# Reshaping a nanobody against an Armatimonas aspartic protease

An aspartate on a strand of the target, a clan AA aspartic protease from Armatimonas, offered hydrogen bonds through both its backbone and its side chain. The starting nanobody ran its CDR3 loop along this strand and its CDR2 loop along another.

Target sequence: MRGAVQNLQACLTVRLILPSGHQVGLEFVVDTGFEGALALPLETIAQLKLPFELELDSVLADGNAVPTPVHSATILWQNKQIDVAILGLGERPLLGTALLADYRLTVDFFESGQVTVLPITV

Starting nanobody: QVQLVESGGGLVQPGGSLRLSCAASGFRIRGAIMGWYRQAPGKQRELVARFLSPNLINYADSVKGRFTISGDNAKNTVYLQMNSLKPEDTAVYYCNAVVLWYPTSEGGRDYWGQGTQVTVSS

Here is the predicted structure of the unmutated complex.
Amino acid sequence: MRGAVQNLQACLTVRLILPSGHQVGLEFVVDTGFEGALALPLETIAQLKLPFELELDSVLADGNAVPTPVHSATILWQNKQIDVAILGLGERPLLGTALLADYRLTVDFFESGQVTVLPITV
Amino acid sequence: QVQLVESGGGLVQPGGSLRLSCAASGFRIRGAIMGWYRQAPGKQRELVARFLSPNLINYADSVKGRFTISGDNAKNTVYLQMNSLKPEDTAVYYCNAVVLWYPTSEGGRDYWGQGTQVTVSS
């Protein structure tokens, strides 16, 4: 997969296959500190009508917990259709280490620099 | 083939401690939301804990402060440390995994173990 750097953030466009059958491309920021697969803002999840699965809590620095719903979607990832858990959290779409496992992430950190996620077996 | 095998159950006096283990095979526990559920006789199965990371975790109110879920990635094993046990904690405890992604053609996101009995009595 290929993407670009914007404001020093590594960005990838991921295509979602919605429950309606429509496809939509969303831009995700690669976040190596996010241990999930994908995260979307709650507003985006509601707009896309993604099915609910279960609930976690996000434990904040002050010790308070905030509900974090987990939804599901079908996406195109590395030329395959996969079903993926999507955490409802944050203000930006995030792509986490669960999808990066066994891949090489390469990022040229300048504006419009290349982002690639390729199999390690090159 | 995904498998979850619980162990560490037994008979313990009130105020005692037990550590349950869930050995996973066929997937990496880092690639799943791992959980513990319990079912007492004549009652519905209830959530005890869910865990994706130290900051993305959920405990049932009845166990907060007494139970701790954790994972060992090297052993591919999830634990439930149970302290200050009460008779109300008597149940069969089930390990659960919700994998974060899977190929659409292969199906299967939600997996359960066979359960381990915990009995808290004098």

All structures and outcomes here were predicted by computer, and none was checked in an experiment. Numbering is sequential along each chain and follows no antibody scheme. Each trial mutated the parent, meaning the best nanobody so far, and was compared with it.

## Trial 1: Val98Phe and Tyr102His

In CDR3, Val98 rested against target Leu54, while Tyr102 lay against that aspartate, Asp83, and hydrogen-bonded to it. With phenylalanine and histidine in their places, the nanobody was predicted to bind much more weakly. No reliable pose emerged, so crowding by the larger Phe98 was only one possible cause.

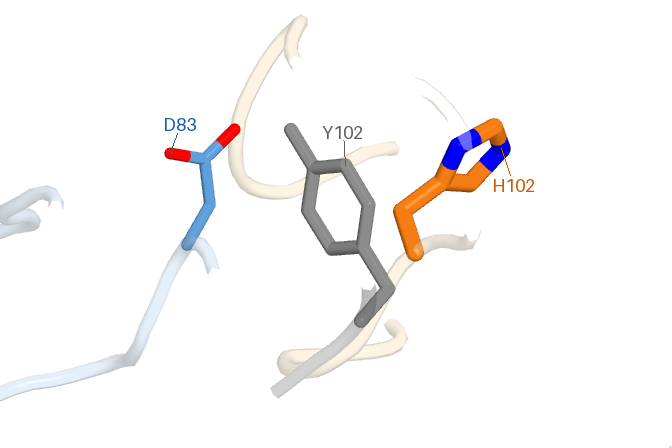
Tyr102His beside target Asp83, overlaid on the parent's pose, with the old side chain gray, the new one orange and the target blue. The close-ups each come from a single predicted structure, whose polar contacts are dashed; the text counts only contacts that most of the models share.

## Trial 2: Arg28Asn, Ile33Leu and Trp101Leu

The binder's Arg28 formed a salt bridge with target Asp102, and Ile33 touched target Leu54, Leu56 and Val70. Trp101 nestled among target Ile82, Val84 and Leu99. The three mutations were expected to hurt badly, and the variant could not be placed with confidence. Losing a charge pair and a broad hydrophobic ring may both have mattered.

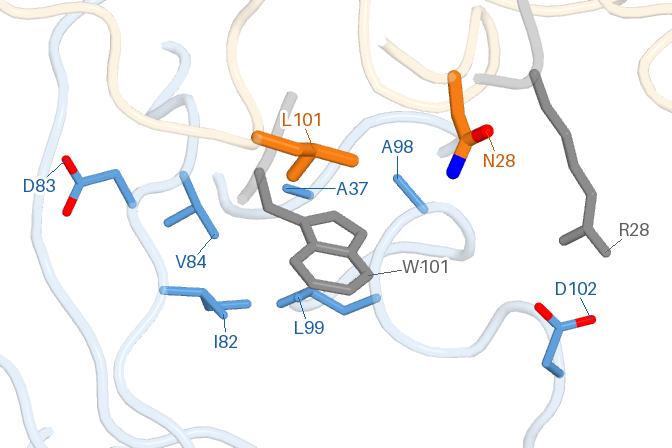
Trp101Leu and Arg28Asn with target Ile82, Val84, Leu99 and Asp102.

## Trial 3: Tyr102Gly and Pro103Glu

Tyr102 held target Asp83, while its neighbor Pro103 only grazed target Gln81 and Ile82. Predicted binding became far weaker. Gly102 kept the backbone hydrogen bond, but packing against target Gly36, Leu54 and Leu56 thinned. Adding a glycine while removing a proline probably made CDR3 too flexible.

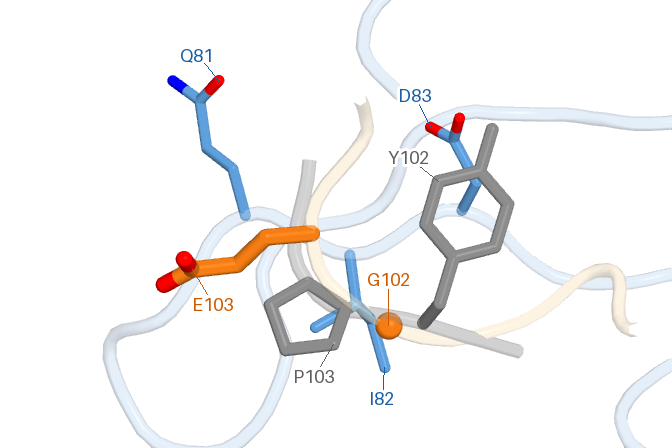
Tyr102Gly and Pro103Glu alongside target Gln81, Ile82 and Asp83.

## Trial 4: Arg50Lys, Leu100Ile and Thr104Ile

Arg50, in CDR2, lay across target Leu54 and Leu56 and bonded to the backbone of Glu55. In CDR3, Leu100 touched target Gly36 and Ala98, and Thr104 bonded to target Gln81 and Asp83. These conservative swaps were expected to hurt greatly. Without a dependable pose, contacts could not explain why.

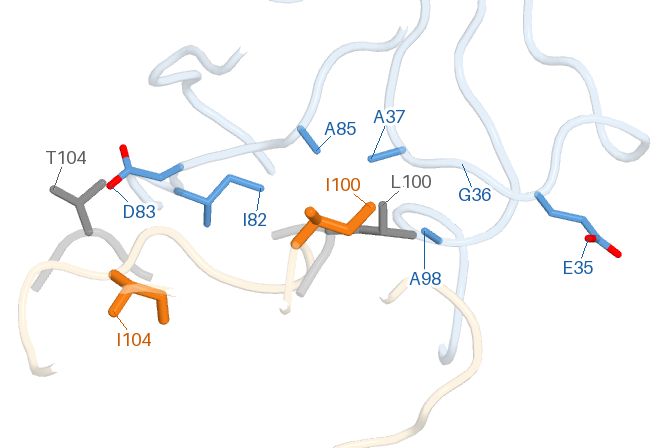
Leu100Ile and Thr104Ile overlaid on the parent's pose, near target Gly36, Asp83 and Ala98.

## Trial 5: Asn58Val and Leu100Thr

Asn58, in CDR2, sat against target Leu56 and Asp57. Leu100, besides its side-chain contacts, paired with the backbone of target Ala85. This variant was predicted to bind more weakly. Val58 kept both neighbors, while Thr100 settled against Ala85 and no longer reached Gly36 or Ala98. The shorter, more polar threonine likely filled that space less well.

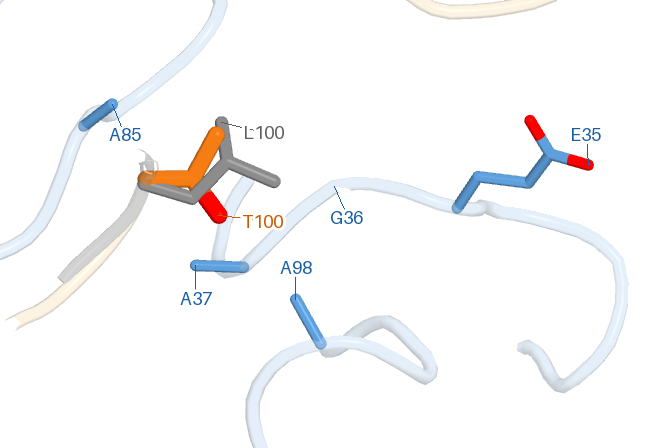
Leu100Thr among target Gly36, Ala85 and Ala98.

## Trial 6: Leu56Gly, Leu100Pro and Tyr102Arg

The binder's own Leu56 contacted target Ser58 and Leu87, while Leu100 and Tyr102 made backbone bonds to target Ala85 and Asp83. Much weaker binding was predicted, with no trustworthy pose. Proline lacks a backbone NH and may have disrupted the strand pairing, while glycine left no side chain for packing.

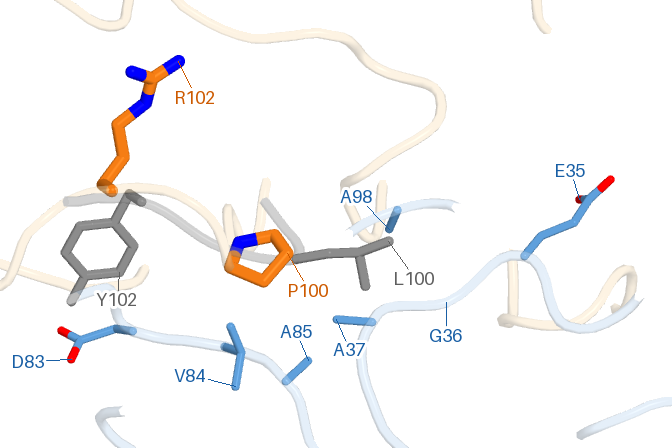
Leu100Pro and Tyr102Arg with target Gly36, Asp83, Ala85 and Ala98.

## Trial 7: Tyr102Arg and Thr104Ser

Tyr102 and Thr104 both leaned on target Asp83, and Thr104 also bonded to target Gln81. The pair of mutations was expected to help, and the variant became the parent.

Both backbone pairings survived, and Ser104 still bonded to Asp83, although neither new residue packed against it. The binder's Arg109 now lay over target Asp83 and Ala85 and formed a salt bridge with Glu53. The mutations may have made room for Arg109, and extra positive charge plausibly suited this acidic patch.

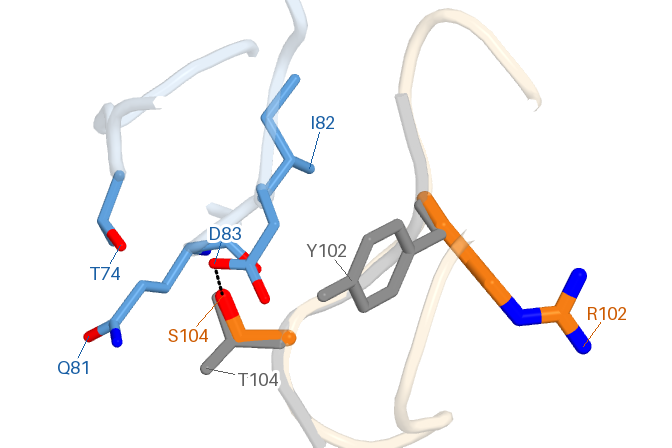
Thr104Ser and Tyr102Arg near target Thr74, Gln81, Ile82 and Asp83.

## Trial 8: Asn55Arg and Arg109Tyr

Asn55, in CDR2, paired with the backbone of target Val59, and Arg109 held the salt bridge to target Glu53. Replacing both was expected to hurt. Arg55 preserved the pairing, but Tyr109 managed only a hydrogen bond to Glu53. The lost charge pair and packing probably outweighed a new salt bridge between binder Arg102 and target Asp83.

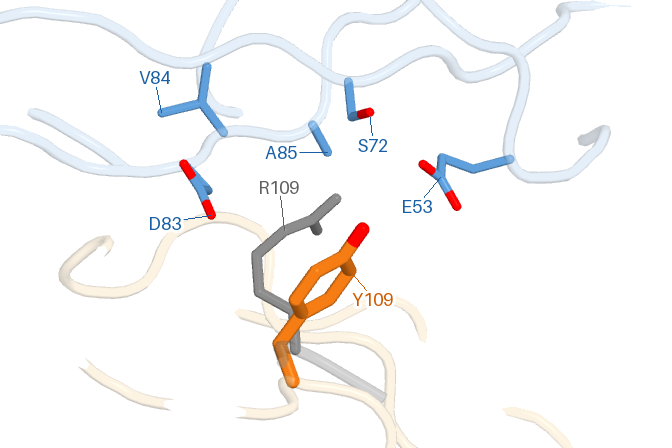
Arg109Tyr with target Glu53, Asp83 and Ala85.

## Trial 9: Ser53Gly, Ile57Val and Ser104Asn

In CDR2, Ser53 brushed target Glu35 and Ile57 paired with the backbone of target Asp57. Ser104 bonded to target Gln81 and Asp83. The mutant was predicted to bind far more weakly. Val57 kept its pairing, but Asn104 had no stable contact, and binder Ile33 and Asn58 lost interactions too. New contacts with target Glu35 and Ala101 apparently could not compensate.

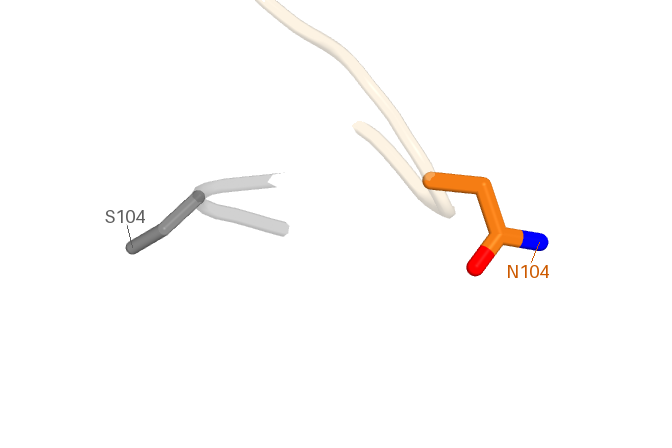
Ser104Asn, with the parent overlaid on the variant's pose.

## Trial 10: Asn55Thr and Ser104Thr

Asn55 met target Val59 through its backbone, and Ser104 linked target Gln81 and Asp83. Threonine at both positions left predicted binding about the same, so the parent stayed. The hydrogen bonds persisted, and Thr104 added packing against Asp83. Either small hydroxyl side chain seemed to serve, hinting that the gain in trial 7 owed more to Tyr102Arg.

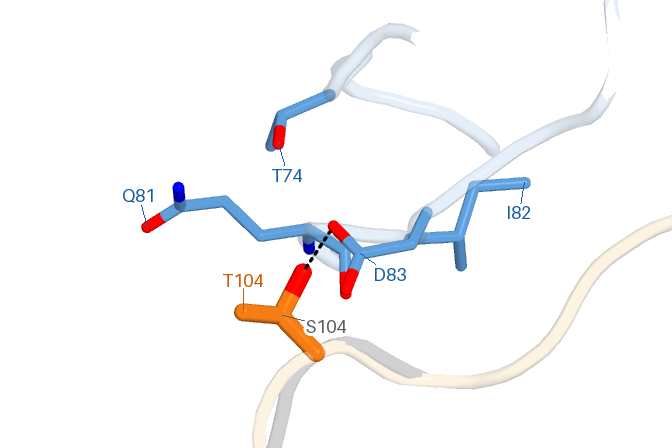
Ser104Thr beside target Thr74, Gln81, Ile82 and Asp83.

## Trial 11: Arg50Lys, Val98Gln and Pro103Ser

Arg50 and Val98 both covered target Leu54, while Pro103 skimmed target Gln81 and Ile82. Together, the mutations were expected to hurt severely. Lys50 retained Leu54 but lost target Leu56 and the bond to Glu55, and Gln98 hardly reached the surface. Poorer coverage of the two leucines was a likely cause, perhaps compounded by a looser CDR3.

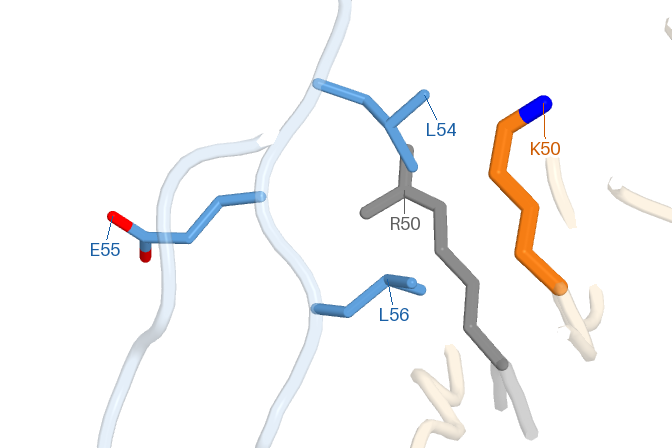
Arg50Lys with target Leu54, Glu55 and Leu56.

## Trial 12: Leu56Val and Ser104Arg

In this parent, binder Leu56 touched target Ser58, Thr68 and Leu87, and Ser104 bonded to target Gln81 and Asp83. The prediction was for much weaker binding. Val56 contacted target Leu56 and Leu87 but gave up the other two, and Arg104 made none of serine's hydrogen bonds. Arginine was probably too long for that close fit.

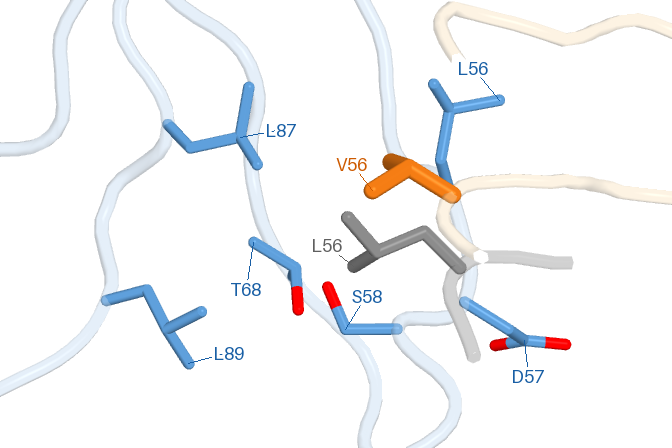
Binder mutation Leu56Val among target Leu56, Ser58, Thr68 and Leu87.

## Trial 13: Asn55Thr, Leu56Lys and Arg102Asn

Asn55 and Arg102 made backbone bonds to target Val59 and Asp83, and binder Leu56 reached target Leu87. This combination was predicted to bind far more weakly, and its placement was uncertain. Since Thr55 had been tolerated in trial 10, suspicion fell on burying a lysine or removing Arg102's charge.

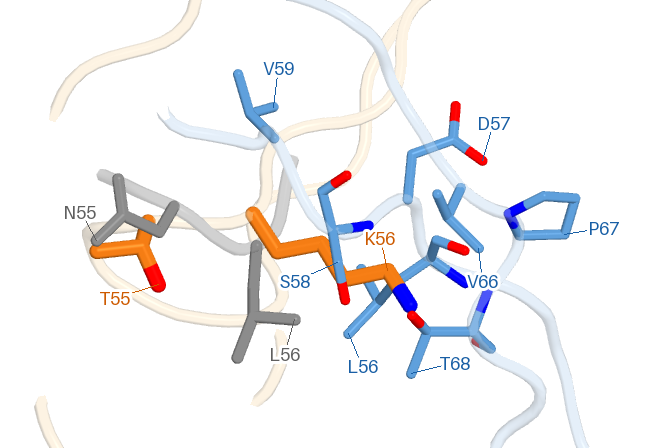
Leu56Lys and Asn55Thr overlaid on the parent's pose, near target Ser58, Val59 and Thr68.

## Trial 14: Asn58Asp and Ser104Ala

Asn58 bonded to the backbone of target Glu55 and rested on Leu56 and Asp57, while Ser104 engaged target Gln81 and Asp83. The changes were expected to hurt considerably. Asp58 put a negative charge beside target Asp57, and Ala104 kept the backbone pairing but lost the other hydrogen bonds. Repulsion and the missing hydroxyl could each have contributed.

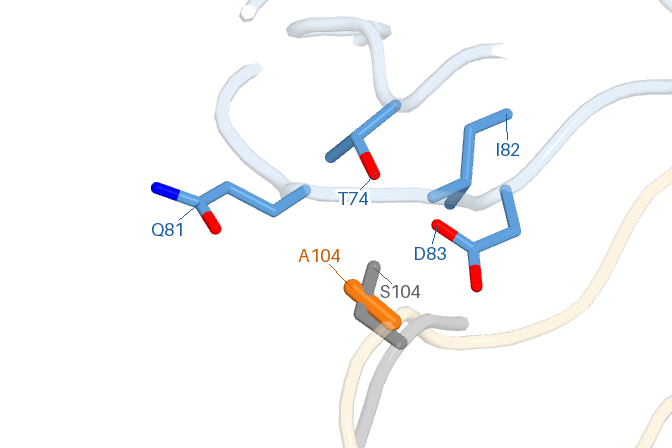
Ser104Ala with target Thr74, Gln81, Ile82 and Asp83.

## Trial 15: Arg50Tyr, Ile57Asn and Asn58Tyr

These three CDR2 residues lined the target strand from Leu54 to Asp57. With all three replaced, predicted binding was far weaker. Asn57 held its backbone pairing and both tyrosines touched target Leu56, but neither bonded to Glu55. The binder's Ile33 and Leu100 also lost packing, suggesting that the bulky rings disturbed the wider fit.

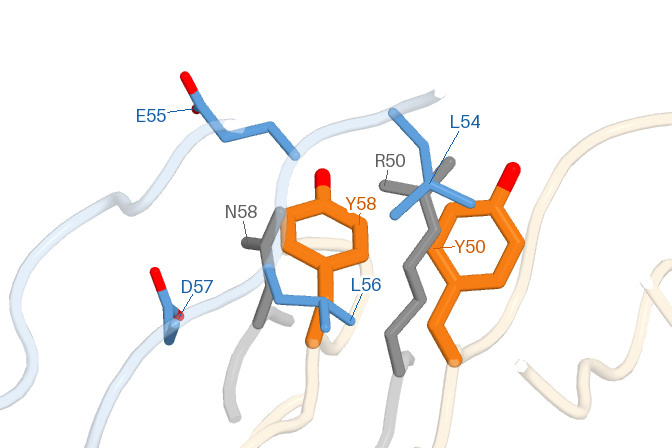
Arg50Tyr and Asn58Tyr along target Leu54, Glu55, Leu56 and Asp57.

## Trial 16: Phe51Tyr and Asn58Asp

Phe51 made only glancing contact with target Leu56, whereas Asn58 sat against both it and Asp57. The variant was predicted to bind much more weakly. Tyr51 made no lasting contact, and Asp58 again lay close to target Asp57. That repetition made charge repulsion more plausible, although Asn58Asp was never tried alone.

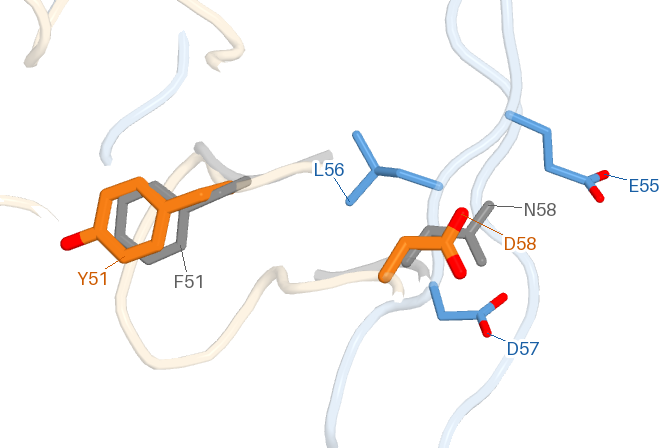
Asn58Asp and Phe51Tyr near target Glu55, Leu56 and Asp57.

## Trial 17: Gly31Leu, Asn55Arg and Asn58Leu

Gly31, in CDR1, had no consistent contact with the target. Asn55 paired with target Val59, and Asn58 met target Glu55, Leu56 and Asp57. The mutant was predicted to bind more tightly and took over as the parent.

Leu31 reached target Ala98 and Ala101, Arg55 kept the backbone pairing, and Leu58 covered Leu56 and Asp57 without bringing a charge. The binder's Arg30 gained hydrogen bonds to target Thr97 and the Glu35 backbone, and its Ser53 also bonded to Glu35. The broader CDR1 footprint was a plausible explanation, though no mutation was isolated.

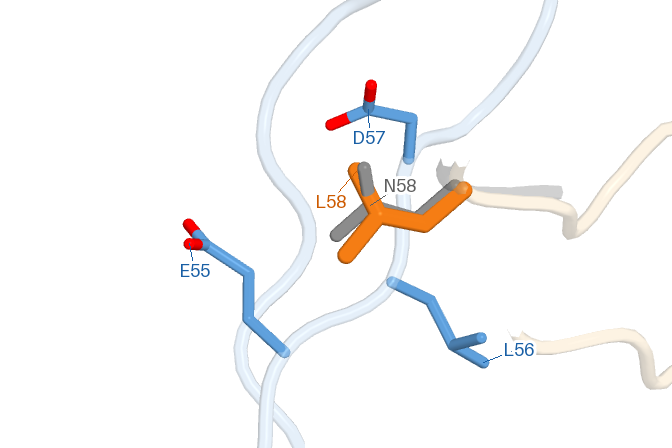
Asn58Leu beside target Glu55, Leu56 and Asp57.

## Trial 18: Ile33Arg, Leu52Glu and Trp101Met

Ile33 touched target Leu56 and Val70, Leu52 lightly met target Gly36, Leu56 and Leu87, and Trp101 spanned target Ile82, Val84 and Leu99. These mutations were expected to hurt sharply. The pose shifted, Met101 retained only Leu99, and binder Arg30 lost its hold on the target. Arg33 made only faint contacts, while Glu52 met target Ser58. Charges near hydrophobic surface and the loss of tryptophan's ring probably shared the blame.

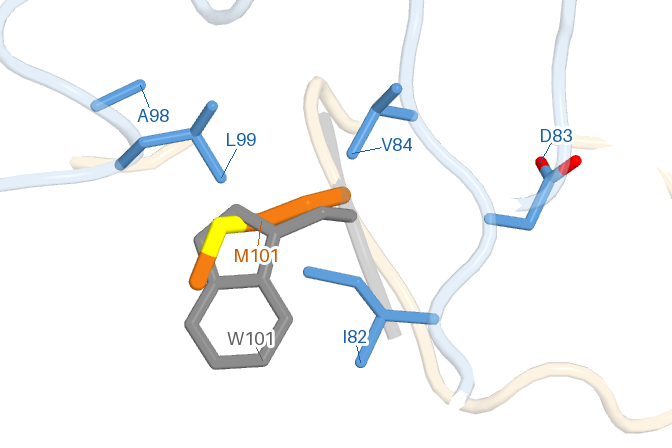
Trp101Met among target Ile82, Val84, Ala98 and Leu99.

## The final design

The best design came from trial 17 and carried Gly31Leu, Asn55Arg, Asn58Leu, Tyr102Arg and Thr104Ser. It was predicted to bind far more tightly than the starting nanobody, with a confidently modelled interface.

Final sequence: QVQLVESGGGLVQPGGSLRLSCAASGFRIRLAIMGWYRQAPGKQRELVARFLSPRLILYADSVKGRFTISGDNAKNTVYLQMNSLKPEDTAVYYCNAVVLWRPSSEGGRDYWGQGTQVTVSS

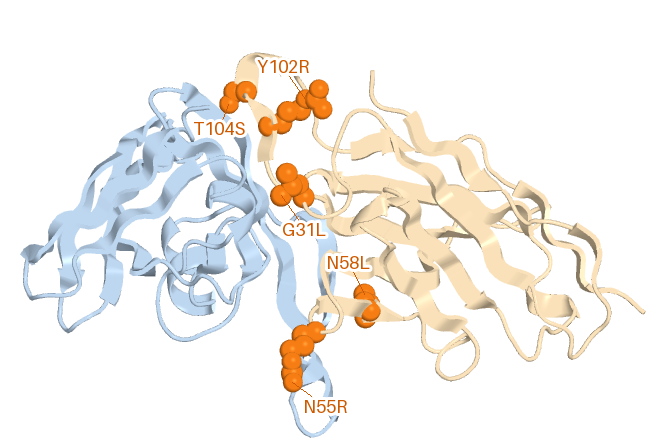
The final complex, with the target pale blue, the binder pale orange and side chains that differ from the start as orange spheres.

## What this target wants from a binder

The predictions favored backbone pairing along two target strands. Binder positions 55 and 57 paired with target Val59 and Asp57, while positions 100, 102 and 104 paired with Ala85, Asp83 and Gln81. Because mutations always came in groups, the side-chain preferences remain inferences.

The favored binder covered nonpolar surface with Ile33, Val98, Trp101 and leucines at 31, 56, 58 and 100. Its Arg50 combined packing with a bond to the target backbone, and a small hydroxyl side chain, serine or threonine, suited position 104. Arginines at 28, 102 and 109 complemented the target's acidic Asp102, Asp83 and Glu53, while binder Arg30 and Ser53 engaged target Glu35.

The predictions argued against aspartate at binder position 58, long side chains at 104, and charges at 33, 52 or 56. They also disfavored shrinking the binder's Leu56, Leu100 or Trp101, and putting glycine or proline at the CDR3 positions that paired with the target's strand.